# Side-chain chemistry at a nanobody interface with an archaeal RNA-binding protein

The site on this target, an RNA-binding protein from a Thermoprotei archaeon, posed a mixed chemical problem: a nonpolar strand lay between helices bearing both acidic and basic side chains. A binder had to cover the greasy surface while accommodating the charges around it.

Target sequence: MPKISKLWAEIEATVRIGKKGLSENIINEIKNQLKSRGVVKIKVLRNYAEATPNFDRFRFAEEIAEKTESVLLGVRGRCILLAEKKYALKLKPKSRKRRRR

Starting nanobody sequence: EVQLVESGGGTVQPGGSLRLSCEVSGTTVPINATGWDRQAPGKQRELVATIFRRGTKRYADSVKGRFAISRDKDKNTVYLEMNNLKPEDTAVYYCDVYIFDRPTGRGSLSWGQGTQVTVSS

Co-folded model of the target and the binder:
Amino acid sequence: MPKISKLWAEIEATVRIGKKGLSENIINEIKNQLKSRGVVKIKVLRNYAEATPNFDRFRFAEEIAEKTESVLLGVRGRCILLAEKKYALKLKPKSRKRRRR
Amino acid sequence: EVQLVESGGGTVQPGGSLRLSCEVSGTTVPINATGWDRQAPGKQRELVATIFRRGTKRYADSVKGRFAISRDKDKNTVYLEMNNLKPEDTAVYYCDVYIFDRPTGRGSLSWGQGTQVTVSS
Repeated sequence: MPKISKLWAEIEATVRIGKKGLSENIINEIKNQLKSRGVVKIKVLRNYAEATPNFDRFRFAEEIAEKTESVLLGVRGRCILLAEKKYALKLKPKSRKRRRR
Repeated sequence: EVQLVESGGGTVQPGGSLRLSCEVSGTTVPINATGWDRQAPGKQRELVATIFRRGTKRYADSVKGRFAISRDKDKNTVYLEMNNLKPEDTAVYYCDVYIFDRPTGRGSLSWGQGTQVTVSS
């Protein structure tokens, strides 16, 4: 079961969001990749971010996760890593809270 | 450190009803998604129901029309009403929460110890 840092390094950004923004076609593509692969990396292109007033990459990532019924594993720069919730369950460590108590 | 406490499990006959509750504590960060998953002995854990921050609800096909997820934001509590229960619903039910931490840019999924639901004649 891979660590999230390894997913960031190994998964290519297969979805790019440009001037057309978060279209229905892009949402469906994200859903399809989530269904087939369990995880997807999205690149928000500079031309979209700079053209969008008050662009907030975290809020945008949360919106995408909501519309695709997925969970947001992380945001690094303008890259967003999403997963199906069941895929994310496999990434979560099973260890108990035994650090110091 | 997020803590989740499930309750409301038990044993019922086929056709019966149960209401599960999950109290979430130990966080001030808004919960992005929460829900229920279940695991029967020898089976993989499966998602049952999810409610997202903005209120969208999703259900597994096997429970649609029989189960209803809801939440009380004031108490940080999530509910699963289970109606018309069947033997195949027998499992340990886990509440889960997903929190996205903006300062670190990282998400995390937490769940509790589970509550047993048994549907038997």

All structures and binding effects described here were computed, not measured. Residues are numbered sequentially along each chain rather than by an antibody scheme. Every mutation was made in the binder, on the current lead, which was initially the starting design.

## Round 1. G55T + F100D + R102Q

In binder CDR3, Phe100 rested against target Phe58, Glu62, Leu72, Gly74 and Val75, while Arg102 formed salt bridges with target Asp56 and Glu62. CDR2 Gly55 had no lasting contact. With these mutations swapped in, predicted binding ended up far weaker. No reliable complex emerged; placing a carboxylate in a largely nonpolar patch was one plausible cause.

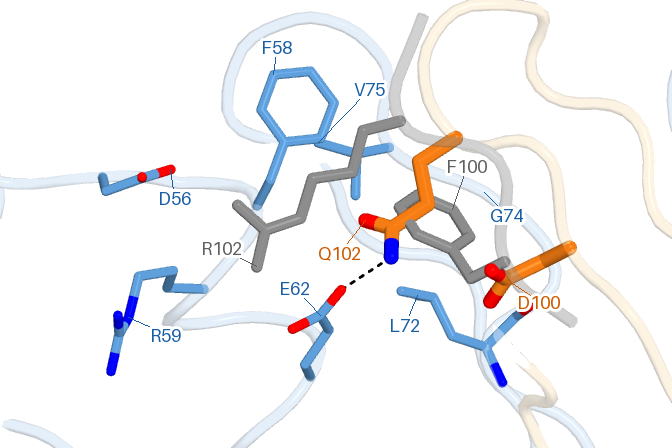
R102Q and F100D near target Phe58, Glu62 and Leu72, with old side chains gray, new ones orange and target residues blue. In every panel, a dashed line is a polar contact in that particular model; only those that persist from model to model count as bonds in the text.

## Round 2. F52H + R53K + L109E

In CDR2, Phe52 lay on target Glu69 and Ser70, and Arg53 grazed target Glu62 and Glu66. CDR3 Leu109 contacted target Leu89. Set against the current lead, the variant was a far weaker predicted binder. Its placement was uncertain, but making two hydrophobic contact residues more polar may have been costly.

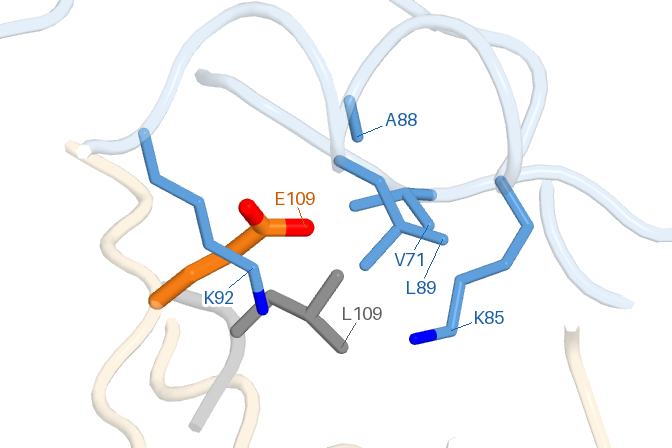
L109E with target Lys85, Leu89 and Lys92.

## Round 3. T34L + R102W

CDR1 Thr34 brushed target Lys85, and binder Arg102 supplemented its salt bridges by leaning on target Phe58. In this variant, the modelled interaction was weakened. Binder Leu34 remained peripheral, while Trp102 lay against target Phe58 and Arg59. Here, the new packing perhaps failed to repay the lost ion pairs, although T34L could also have contributed.

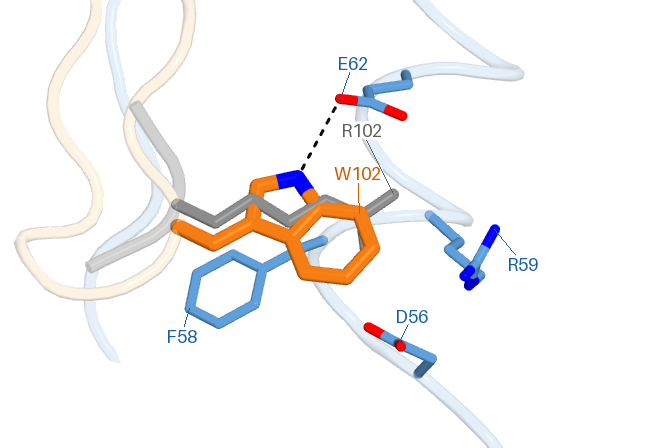
R102W with target Asp56, Phe58, Arg59 and Glu62.

## Round 4. G35T + D96S + F100Y

Target Lys85 paired with CDR3 Asp96 and lightly touched CDR1 Gly35; binder Phe100 covered the nonpolar patch. Against the current lead, the computed result was far worse. No dependable pose was found. Loss of the salt bridge, crowding at position 35 or the added ring hydroxyl could each have mattered.

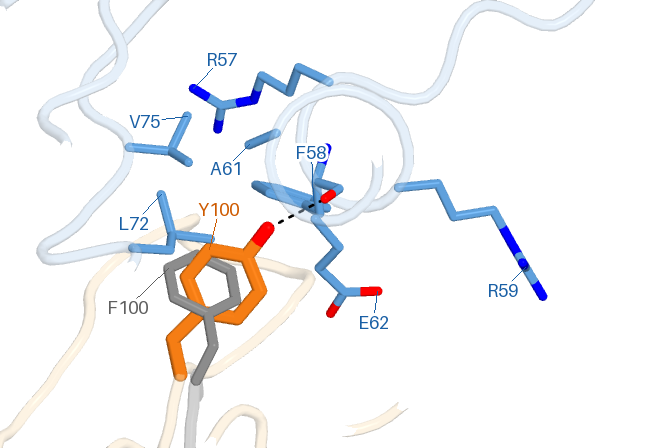
F100Y with target Phe58, Glu62, Leu72 and Val75.

## Round 5. R102K + S110E

Binder Arg102 bridged two target carboxylates, whereas Ser110, also in CDR3, scarcely reached target Lys92. Introducing both mutations decreased predicted affinity. Binder Lys102 retained target Phe58 and Glu62 but lost Asp56, and the new glutamate found no stable partner. Conserving positive charge at position 102 was apparently insufficient in this pairing.

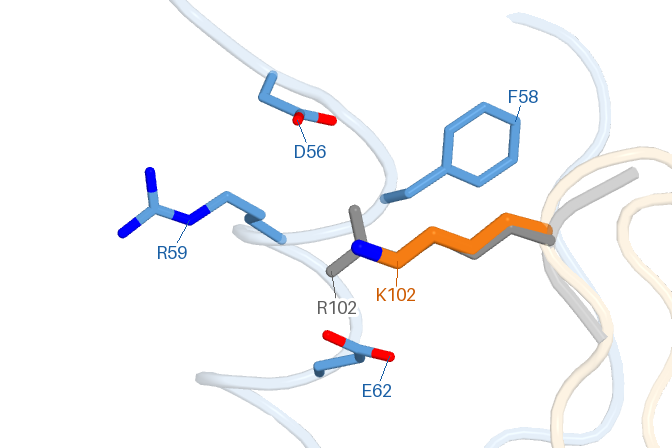
R102K with target Asp56, Phe58 and Glu62.

## Round 6. F100Y + R102I + G105W

Binder Phe100 and Arg102 both contacted target Phe58, and CDR3 Gly105 shared a backbone hydrogen bond with target Val75. Predicted affinity went down sharply. Without a trustworthy complex the cause stayed unclear, though added bulk and lost salt bridges in one loop were candidates.

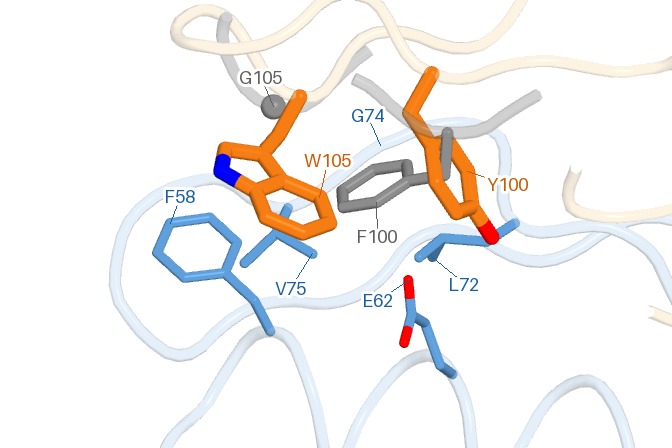
F100Y and G105W with target Phe58, Leu72 and Val75.

## Round 7. G35R + F52S + L109V

Binder Gly35 sat near target Lys85, binder Phe52 covered target Glu69 and Ser70, and binder Leu109 met target Leu89. Swapping in the three mutations left a much weaker predicted binder. It could not be placed reliably. Two packing side chains had shrunk, and the arginine may have crowded or repelled target Lys85.

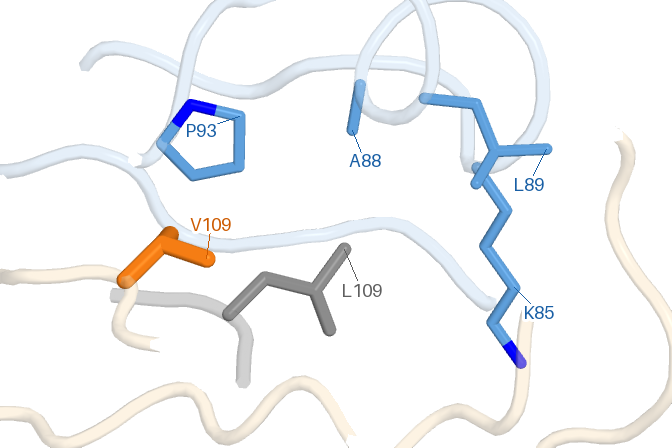
L109V with target Lys85, Ala88 and Leu89.

## Round 8. F52L + R58E + G105R

Target Glu69 was held by CDR2, through packing with Phe52 and a salt bridge with Arg58; binder Gly105 bonded to the target strand. Compared with the current lead, this variant was expected to bind far more weakly. Binder Leu52 lost steady contact, and Glu58 only skimmed the like-charged target Glu69. Binder Arg105 kept the backbone bond and reached target Phe58 but approached target Arg57. Lost packing and charge repulsion probably combined.

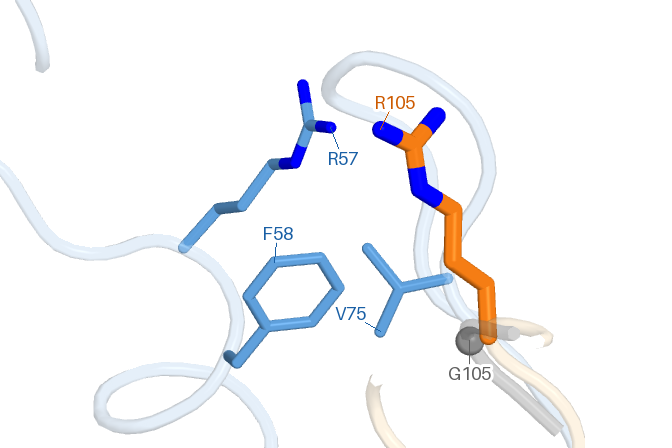
G105R with target Arg57, Phe58 and Val75.

## Round 9. R58A + Y98F + F100Y

CDR3 Tyr98 lay on target Val71 and Leu72, beside binder Phe100, while binder Arg58 paired with target Glu69. In the triple variant, the predicted interaction was weakened. Both new rings stayed on the strand, but binder Ala58 made no lasting contact and binder Arg102 lost its bridge to target Asp56. The missing polar interactions offered the likelier explanation.

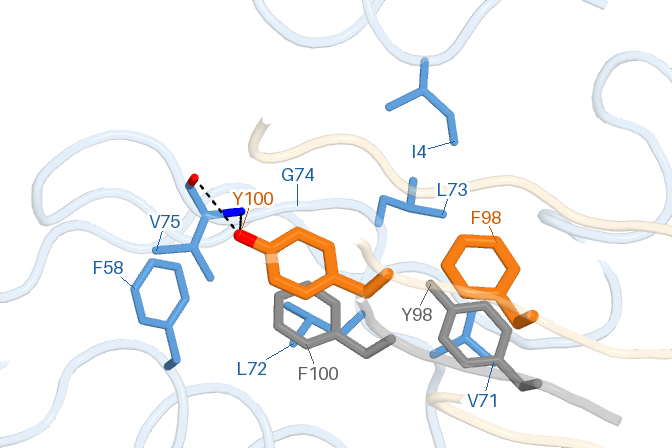
F100Y and Y98F with target Phe58 and Val71 through Val75.

## Round 10. G35I + D96A + S110G

Binder Asp96 countered the charge of target Lys85, while binder Gly35 and Ser110 made only glancing contacts. The variant was computed to be worse than the current lead. Binder Ile35 packed against target Leu89, which the new alanine merely grazed, and binder Gly110 had no steady partner. The added packing may not have offset the missing salt bridge.

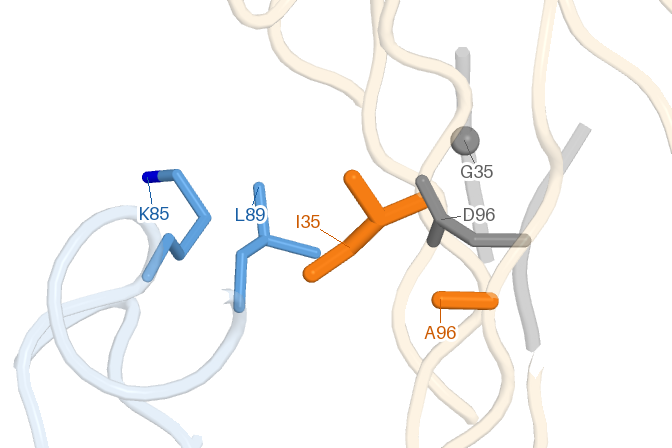
G35I and D96A with target Lys85 and Leu89.

## Round 11. R102F + R106D + S108D

In CDR3, Arg102 engaged target Asp56 and Glu62, Arg106 lay near the like-charged target Arg76, and Ser108 brushed target Lys92. Introducing these mutations lowered modelled affinity. Binder Asp106 gained salt bridges with target Arg76 and Lys94, while binder Asp108 stayed marginal. Binder Phe102 contacted only target Phe58, so its lost polar interactions may have outweighed those gains.

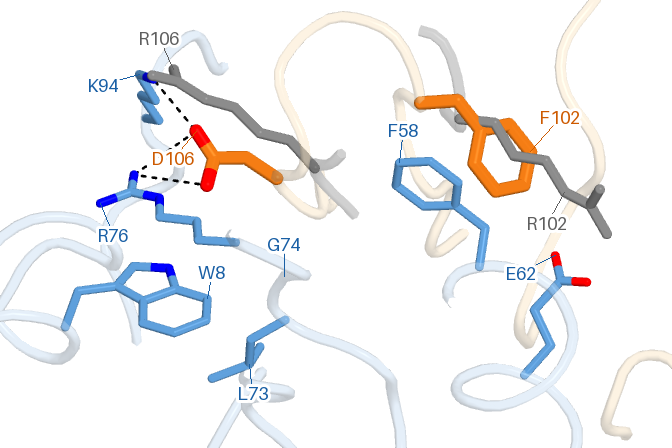
R102F and R106D with target Phe58, Glu62, Arg76 and Lys94.

## Round 12. R58H + Y98L + F100W

Binder Arg58 held target Glu69, and the rings of binder Tyr98 and Phe100 covered the strand around target Leu72. Predicted affinity fell steeply. No convincing pose remained to explain this, though reshaping both central residues may have spoiled their fit. The starting design was still the current lead.

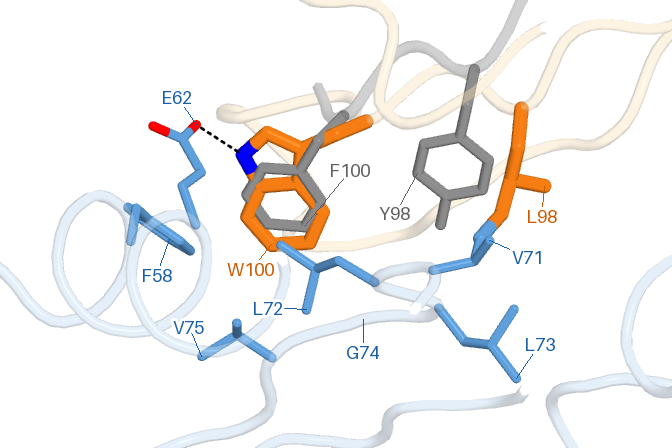
F100W and Y98L with target Phe58, Val71, Leu72 and Val75.

## Round 13. N32Q + F52W

CDR1 Asn32 had no persistent contact, and binder Phe52 rested on target Glu69 and Ser70. With both mutations swapped in, predicted binding ended up stronger, and the variant became the current lead. Binder Gln32 reached target Val71 and Leu72, hydrogen-bonding to the latter's backbone. Binder Trp52 extended its packing to target Glu66 and bonded to the backbone of target Ser70. The longer amide and larger ring each plausibly helped by combining reach with a hydrogen-bond donor, but their effects were not separated.

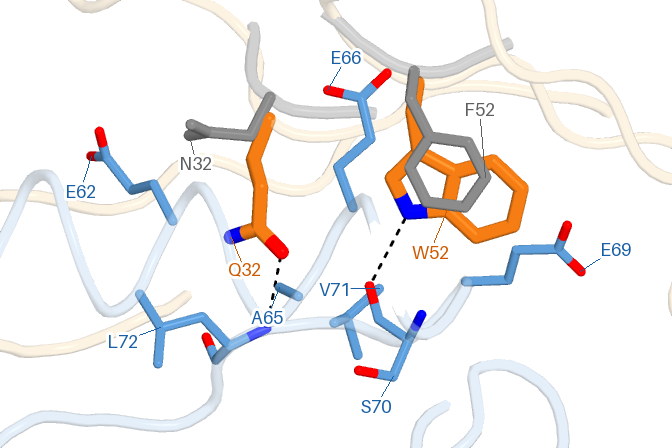
F52W and N32Q with target Glu66 and Glu69 through Leu72.

## Round 14. P30R + R106E + L109M

In the new lead, CDR1 Pro30 lacked a steady partner, binder Arg106 grazed target Leu73 and Gly74, and binder Leu109 met target Leu89. Set against that lead, the variant was a stronger predicted binder, and all three mutations were carried forward. Binder Arg30 paired with target Glu62, and binder Glu106 with target Lys94, while the flexible methionine spanned target Lys85 and Leu89. Charge matching and broader packing could both have contributed.

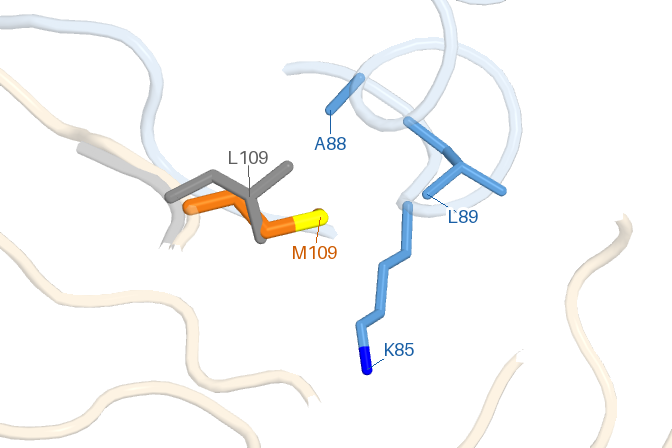
L109M with target Lys85, Ala88 and Leu89.

## Round 15. G35E + M109W

Binder Gly35 just reached target Lys85, and binder Met109 lay across that lysine and target Leu89. In this variant, the computed interaction was greatly weakened, and the current lead stood. Binder Glu35 paired with target Lys92, and the tryptophan contacted target Ala88, Leu89, Lys92 and Pro93. However, the nanobody shifted, breaking contacts from its Leu47 and Thr50 to target Lys85. The larger side chains perhaps fitted only by displacing the established interface.

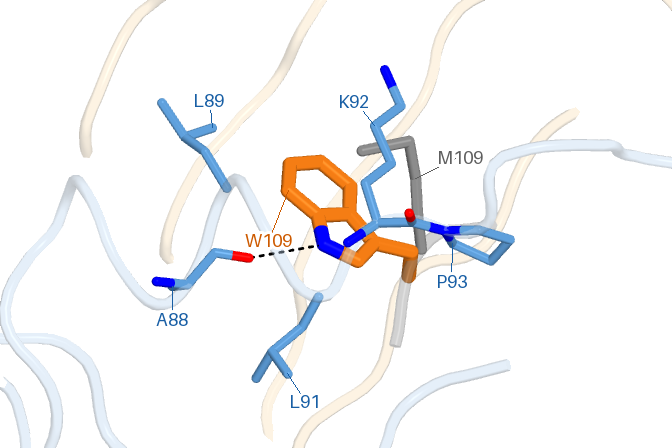
M109W near target Leu89, Lys92 and Pro93, with the old binder overlaid on the new pose.

## Round 16. R58N + R102W + G105S

Binder Arg58 paired with target Glu69, and binder Gly105 bonded to target Val75. Binder Arg102 engaged target Phe58 and Glu62 but lay near target Arg59. The computed result was better than the current lead, and the mutations were kept.

Binder Asn58 hydrogen-bonded to target Glu69, and the serine retained the backbone bond while contacting target Phe58. Binder Trp102 covered target Phe58, Arg59 and Glu62, making a hydrogen bond to the glutamate that was absent in round 3. Binder Arg53 and Arg54 also gained salt bridges with target Glu66. Broader packing with polar partners preserved may explain the gain, and the value of R102W seemed to depend on accompanying mutations.

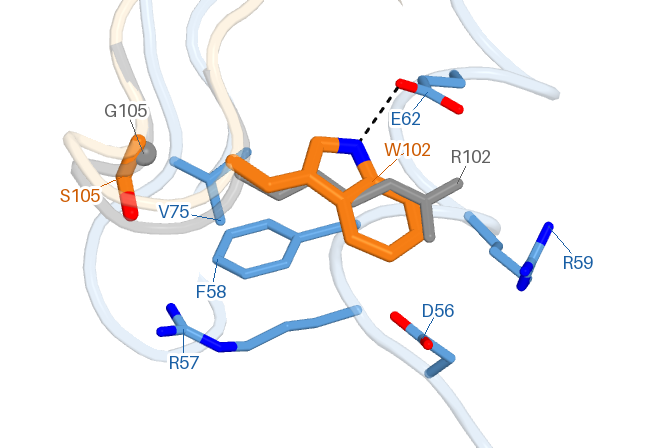
R102W and G105S with target Phe58, Arg59, Glu62 and Val75.

## The final design and what the predictions favored

The best design, N32Q + F52W + P30R + R106E + L109M + R58N + R102W + G105S, was predicted to bind far better than the start.

Final sequence: EVQLVESGGGTVQPGGSLRLSCEVSGTTVRIQATGWDRQAPGKQRELVATIWRRGTKNYADSVKGRFAISRDKDKNTVYLEMNNLKPEDTAVYYCDVYIFDWPTSEGSMSWGQGTQVTVSS

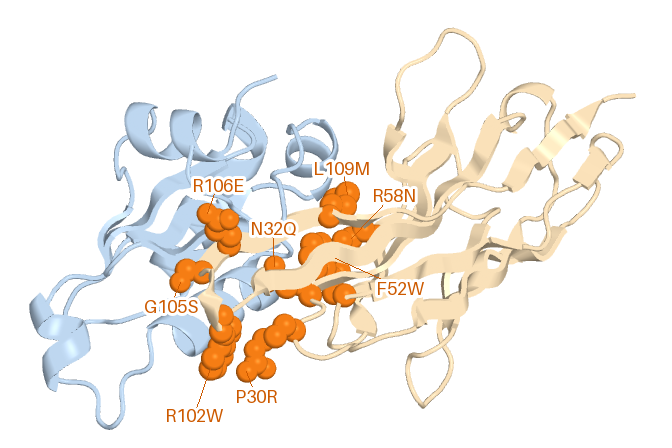
The final complex, with target pale blue, binder pale orange and mutated side chains as orange spheres.

Because mutations came in groups, single-position preferences remained inferences. The predictions favored keeping binder Tyr98 and Phe100 on the nonpolar strand, backbone bonds from binder positions 105 and 107, and the binder Asp96 salt bridge to target Lys85. Around that core, they favored glutamine at binder position 32, tryptophan at 52, glutamate at 106 and methionine at 109. Binder positions 58 and 102 fared best with side chains able to bond to target Glu69 and Glu62, respectively, even without a charge.

The predictions disfavored combinations that enlarged binder Gly35, shrank position 52, replaced Asp96 or Phe100, placed an acid at 58, or put a charged, shorter or much bulkier side chain at 109.